# A nanobody against a carboxypeptidase regulatory-like domain-containing protein

The target was a carboxypeptidase regulatory-like domain-containing protein from Thermodesulfobacteriota.

Target sequence: MRNHLSVFLLTLVFLCCATHGAHAHKVNIFAYVEGGTVFTESYFPDGKPVSGGLIEVQDTKGNKLLEGKTDEKGLFSFPLPKNENLTIIINATMGHKNSFLLKESEM

Starting nanobody, numbered sequentially like the target: EVQLVESGGGLVQAGGSLRLSCVASGITISNNMLAWYRQPPGNERDWVATITSKKTYYADSVKGRFTVSRDNAKNTLYLQMNSLEPEDTATYYCWDFNNDIWGQGTLVTVSS

All structures and binding outcomes here were predicted by a model, and none was measured experimentally.

## CDR3 and CDR2 at target K61, L66 and P79

With the starting sequence as the baseline, D100→I sharply lowered predicted affinity. In the binder's CDR3, D100 had formed a salt bridge with target K61, a pairing that uncharged isoleucine cannot make. The model found no reliable placement for this variant.

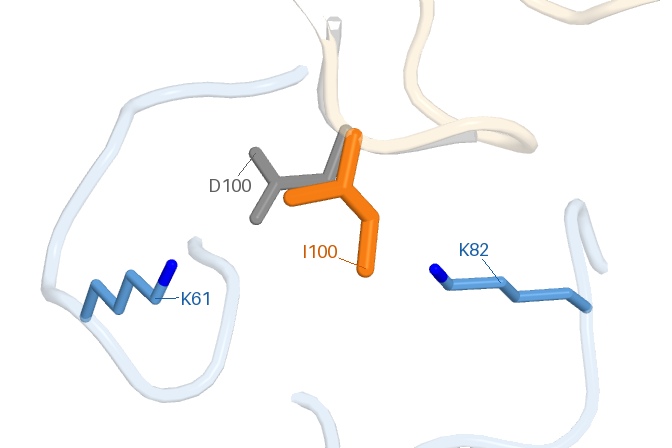
D100→I overlaid on the parent pose near target K61 and K82, with the old side chain gray, the new one orange and target residues blue. Only one of the repeated predictions is pictured each time, with dashes for its possible hydrogen bonds; a bond that most other predictions lack is treated as absent in the text.

For predicted binding, Y57→I with W95→N was highly detrimental. Binder Y57, in CDR2, had rested on target L66, and W95, in CDR3, on target N63 and L65. Removing both aromatic side chains left the pose uncertain, and neither mutation could be blamed separately.

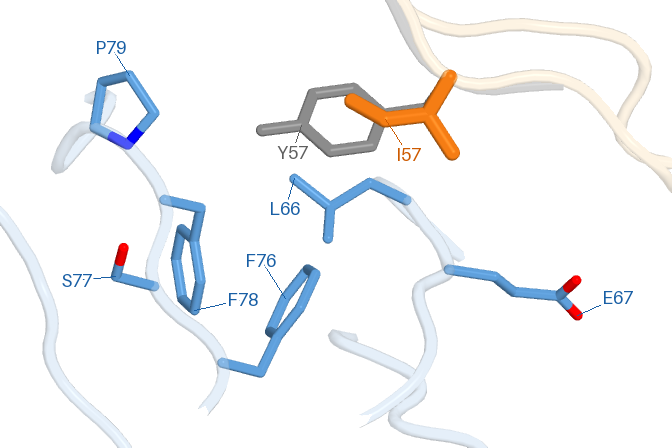
Y57→I overlaid on the parent pose near target L66, F76 and F78.

According to the prediction, K55→F in CDR2 made the binder worse at holding the target. The lysine had no steady partner, whereas phenylalanine reached target P79. However, binder N98 lost its hydrogen bond to the backbone of target P81, which may have outweighed the new contact.

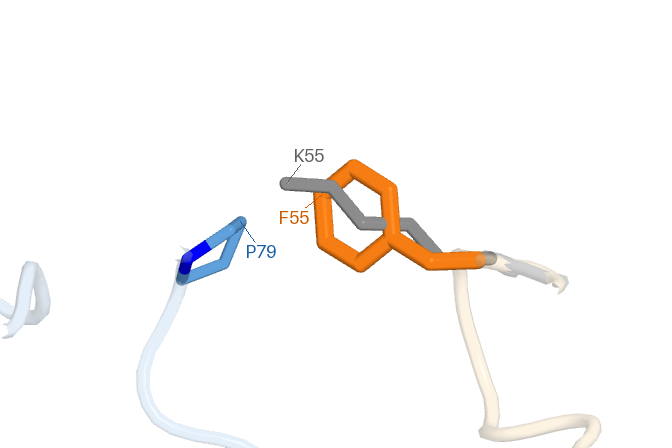
K55→F beside target P79, with the parent overlaid on the new pose.

When the binder took on S53→N and K55→Q in CDR2, the result was an improvement in predicted binding. Position 53 still only grazed target P79, and position 55 still lacked a steady partner, suggesting an indirect effect. Binder W47 gained a hydrogen bond to the backbone of target L65, and binder T52 settled against target P79, although binder N98 lost its backbone hydrogen bond to target K82. Both mutations entered the parent sequence.

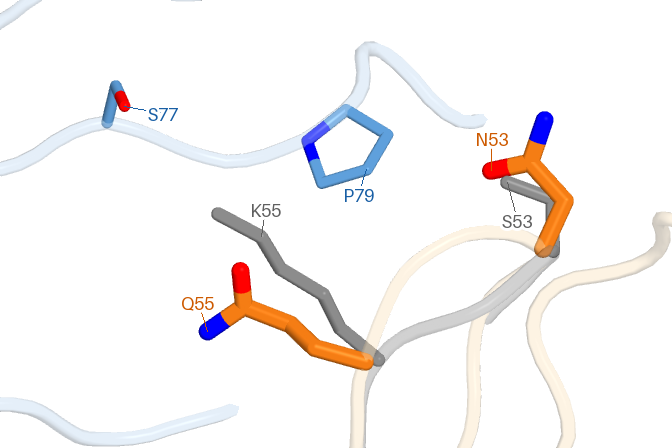
S53→N and K55→Q near target S77 and P79.

## Binder positions 57 and 100

All told, the variant with Y57→F and D100→P was predicted to bind far more weakly. In the new parent sequence, Y57 had touched target L66 and F76, while D100 still paired with target K61. No dependable pose remained. Proline removes the charge and constrains the backbone, but this pair alone could not establish its responsibility.

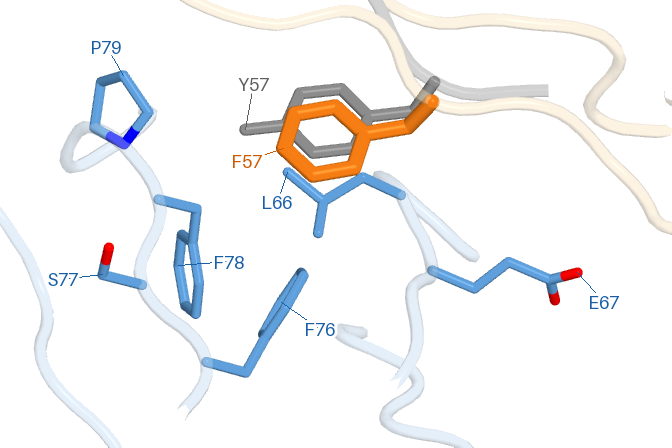
Y57→F near target L66, F76 and F78.

Relative to the parent sequence, D100→A greatly lowered predicted affinity and left no convincing pose. Since small alanine fared as badly as bulky isoleucine, the likely cause was loss of the salt bridge to target K61 rather than crowding.

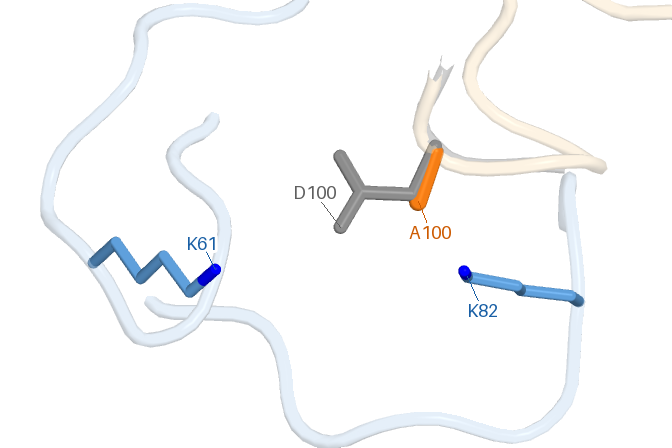
D100→A overlaid on the parent pose near target K61 and K82.

For modelled binding, Y57→R with A59→S was severely detrimental. Arginine put a charge where the binder's ring had met hydrophobic target L66 and F76, while A59, also in CDR2, had only brushed target E67. That made arginine the likelier culprit, though there was no trustworthy pose to check.

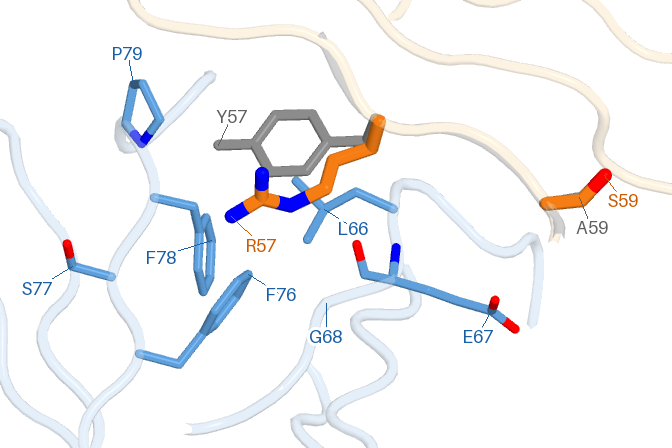
Y57→R and A59→S overlaid on the parent pose near target L66, E67 and F76.

According to the prediction, Y57→M made the binder much worse at holding the target, and the complex became uncertain. Methionine is hydrophobic but flexible, so the surface at target L66 and F76 seemed to need something more, perhaps the flat face of a ring.

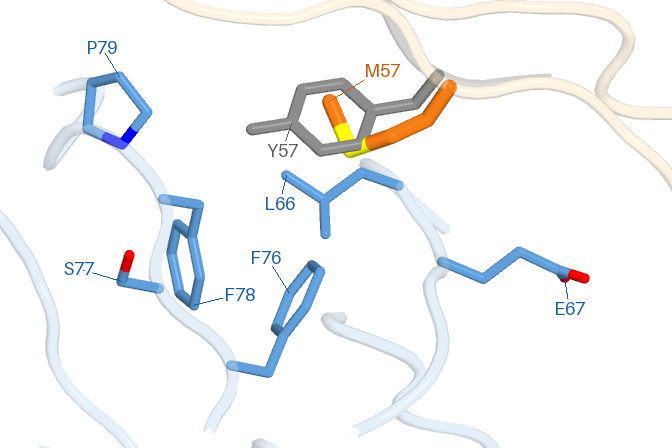
Y57→M near target L66, F76 and F78.

Giving the binder Y57→F alone brought essentially no change in predicted binding. Phenylalanine kept target L66 and F76 and added F78, while binder N98 recovered its backbone hydrogen bond to target K82. The hydroxyl thus appeared dispensable, which pointed to D100→P as the problem in the earlier pair. The parent sequence kept Y57.

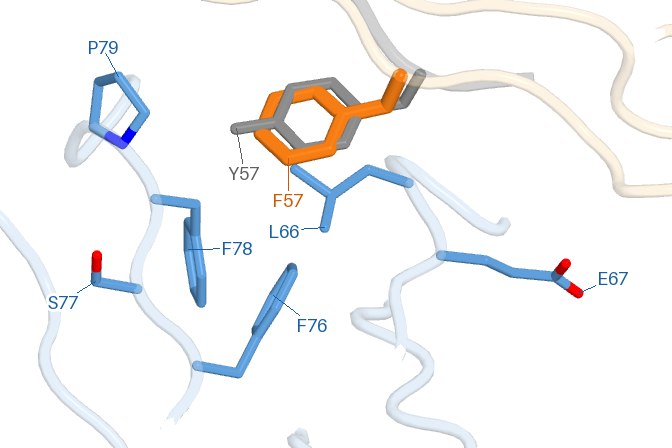
Y57→F beside target L66, F76 and F78.

## CDR3 at target P81 and K82, and CDR2 positions 57 and 58

Overall, the variant with Y58→I and F97→R was expected to bind far more weakly. Binder Y58 had no steady contact, but F97 had nestled among target D59, L65, P81 and K82, with a backbone hydrogen bond to K82. Losing that ring plausibly explained why the model could not settle on a pose, although the mutations were not separated.

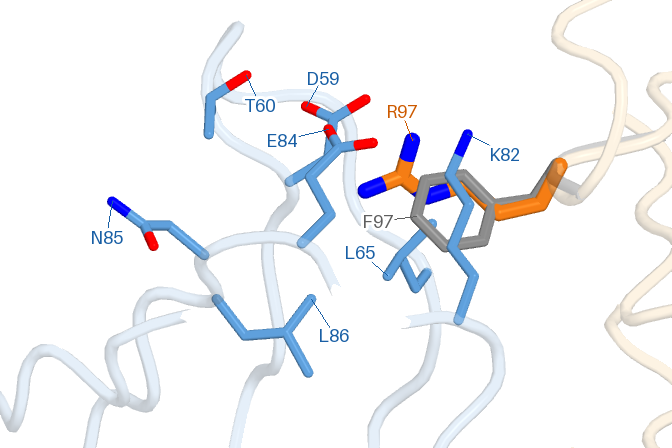
F97→R overlaid on the parent pose near target D59, L65 and K82.

Against the parent sequence, Y58→L with N98→S lowered predicted affinity. Binder position 58 remained without a steady partner. N98 had hydrogen-bonded to the backbone of target P81, whereas the shorter serine only skimmed target K82. The binder also lost the W47 hydrogen bond to target L65 and the T52 contact with target P79. Either mutation could have contributed.

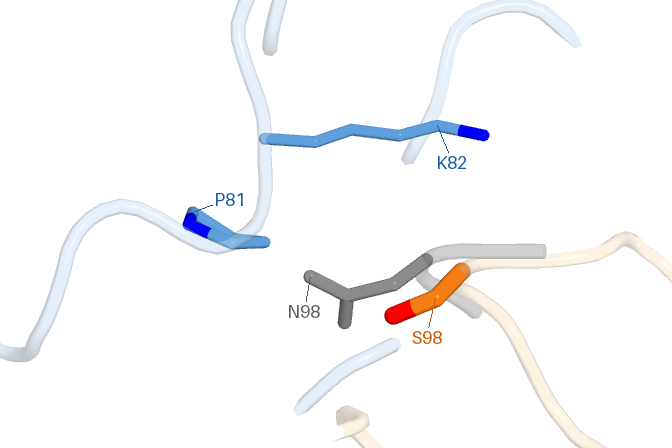
N98→S near target P81 and K82.

For predicted binding, Y57→D was strongly detrimental, and no credible pose emerged. Aspartate replaced the ring against target L66 and F76 with a short, charged group that was probably costly to pull out of water.

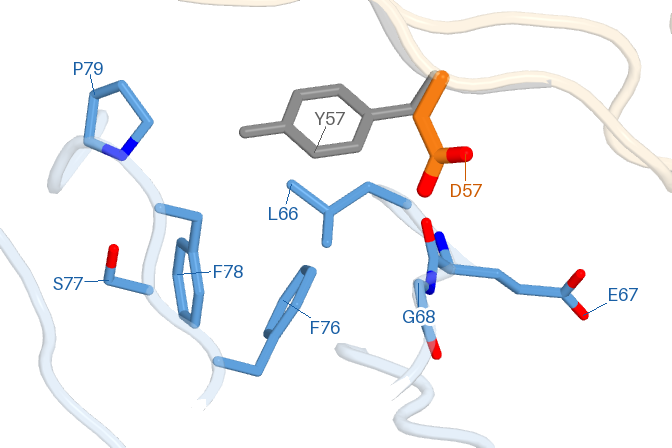
Y57→D overlaid on the parent pose near target L66, E67 and F76.

According to the model, F97→E made the binder far worse at holding the target, leaving its placement unresolved. This single mutation showed that position 97 mattered in its own right. Glutamate presumably gave up the ring's packing against target L65 and P81, and may have been repelled by target D59 and E84.

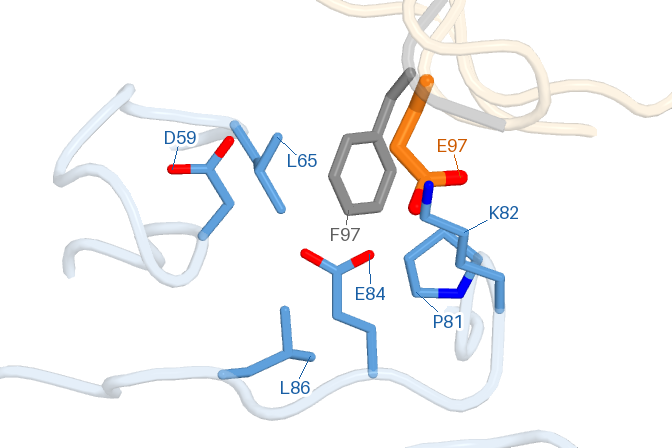
F97→E overlaid on the parent pose near target D59, L65, P81 and E84.

## The target surface around P79 and the binder's CDRs

When the binder took on T52→I in CDR2, predicted binding improved. Both side chains lay against target P79, but wholly nonpolar isoleucine probably suited the proline ring better. Binder Q55 now touched that proline as binder K54 let go, and binder N98 regained its backbone hydrogen bond to target K82. I52 joined the parent sequence.

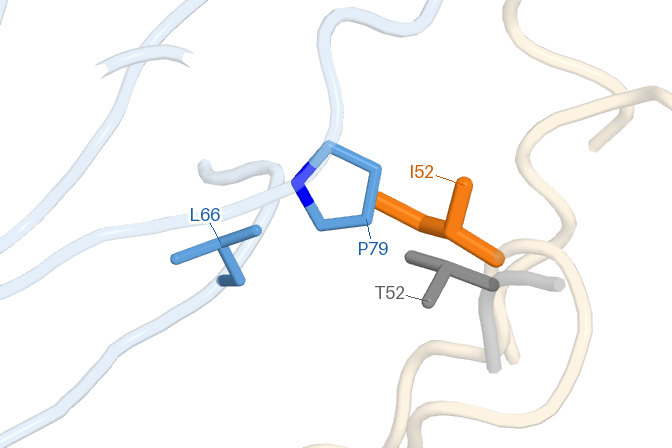
T52→I near target L66 and P79.

All told, the S30→R variant was predicted to bind about as well as the parent sequence. Neither residue at this CDR1 position made steady contact with the target, which probably explained why extra size and charge mattered so little. S30 was retained.

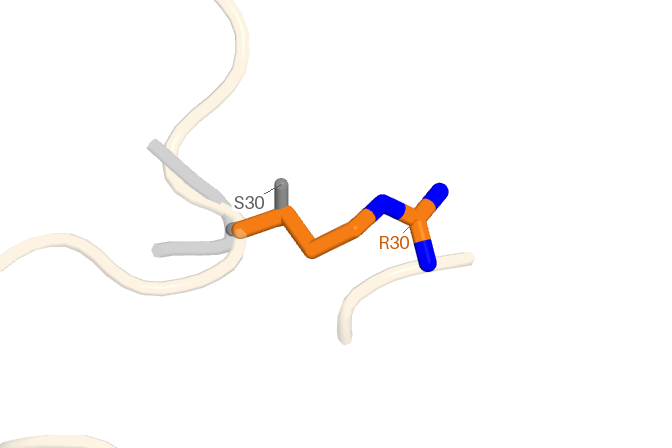
S30→R, with no target residue close enough to be drawn.

With the parent sequence as the baseline, Y57→W with D100→K greatly lowered predicted affinity. Tryptophan extended the contact from target L66 to F76, F78 and P79, and lysine swapped the salt bridge with target K61 for one with target E84. Yet binder T50 stopped packing against target L65, and binder W95 lost target N63 and L65. The new contacts apparently came at the expense of more valuable ones, though neither mutation was tested alone.

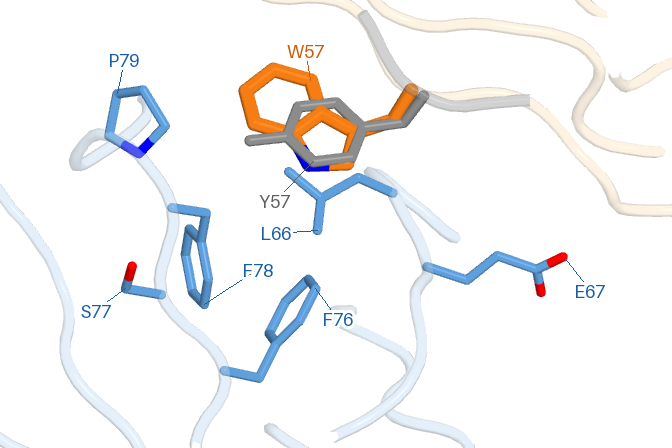
Y57→W near target L66, F76, F78 and P79.

For computed binding, F97→L was detrimental. Phenylalanine had reached target D59, L65, P81, K82 and E84, while leucine kept only L65 and K82 and lost the backbone hydrogen bond. Binder N98 also lost both its hydrogen bonds, although binder Y57 gained target F78. A smaller hydrophobic side chain seemed only a partial substitute for the ring.

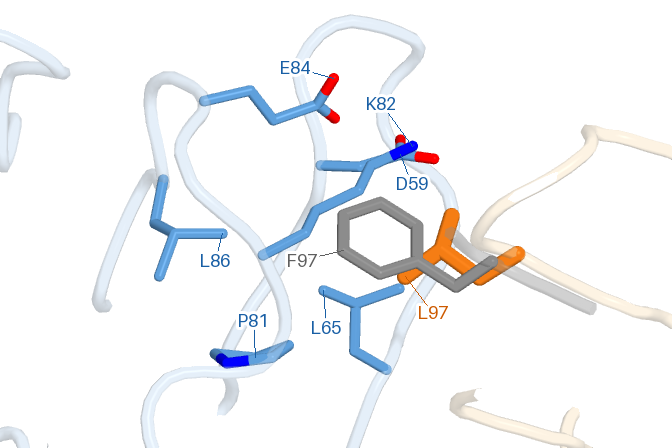
F97→L near target D59, L65, P81, K82 and E84.

According to the prediction, I52→Y made the binder better at holding the target. Isoleucine had touched only target P79, whereas tyrosine spanned P79 and P81. Aromatic rings often stack well against prolines, a plausible reason for the gain. Y52 was carried forward.

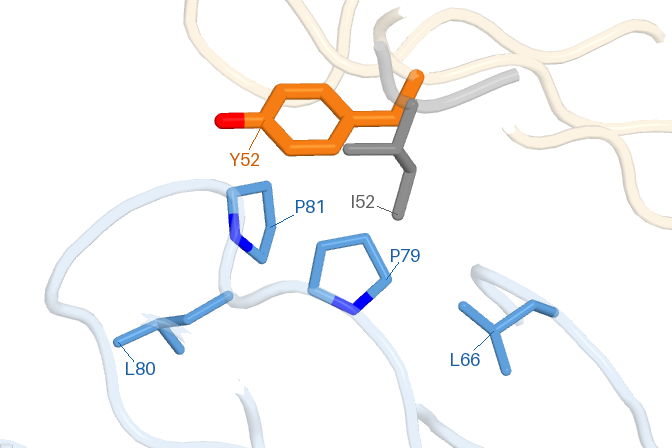
I52→Y near target P79 and P81.

## The whole interface

The best design carried T52→Y, S53→N and K55→Q. It was predicted to bind far better than the starting nanobody, with a confidently modelled interface.

Final sequence: EVQLVESGGGLVQAGGSLRLSCVASGITISNNMLAWYRQPPGNERDWVATIYNKQTYYADSVKGRFTVSRDNAKNTLYLQMNSLEPEDTATYYCWDFNNDIWGQGTLVTVSS

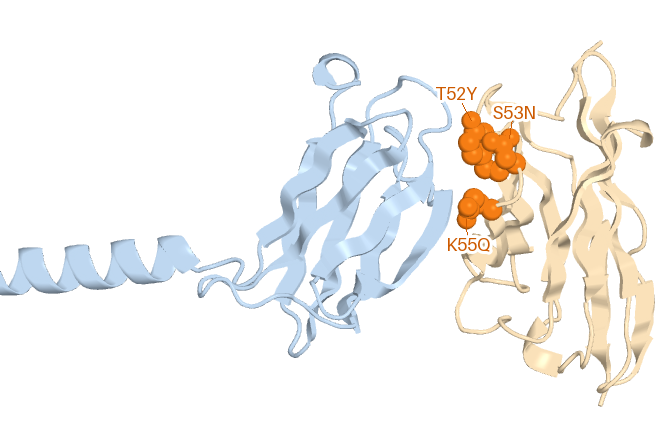
The final complex, with the target pale blue, the binder pale orange and side chains that differ from the start as orange spheres.

The predictions favored a binder that gripped the target's K64–E67 strand with its framework residues Y37 and W47, supported by M33, T50 and W95. Of these, only W95 was mutated, and never alone, so their roles rested mainly on modelled contacts.

Around that core, the predictions favored aspartate at binder position 100 for target K61, tyrosine or phenylalanine at 57 for target L66, and phenylalanine at 97 between target L65 and P81. At binder position 52, a ring spanning target P79 and P81 did best. N53 and Q55 helped as a pair, and N98 seemed worth keeping for its hydrogen bonds to the target backbone. The changes to avoid were removing the charge at 100, replacing the rings at 57 or 97 with charged or aliphatic side chains, and gaining peripheral contacts at the cost of those around target L65 and P81.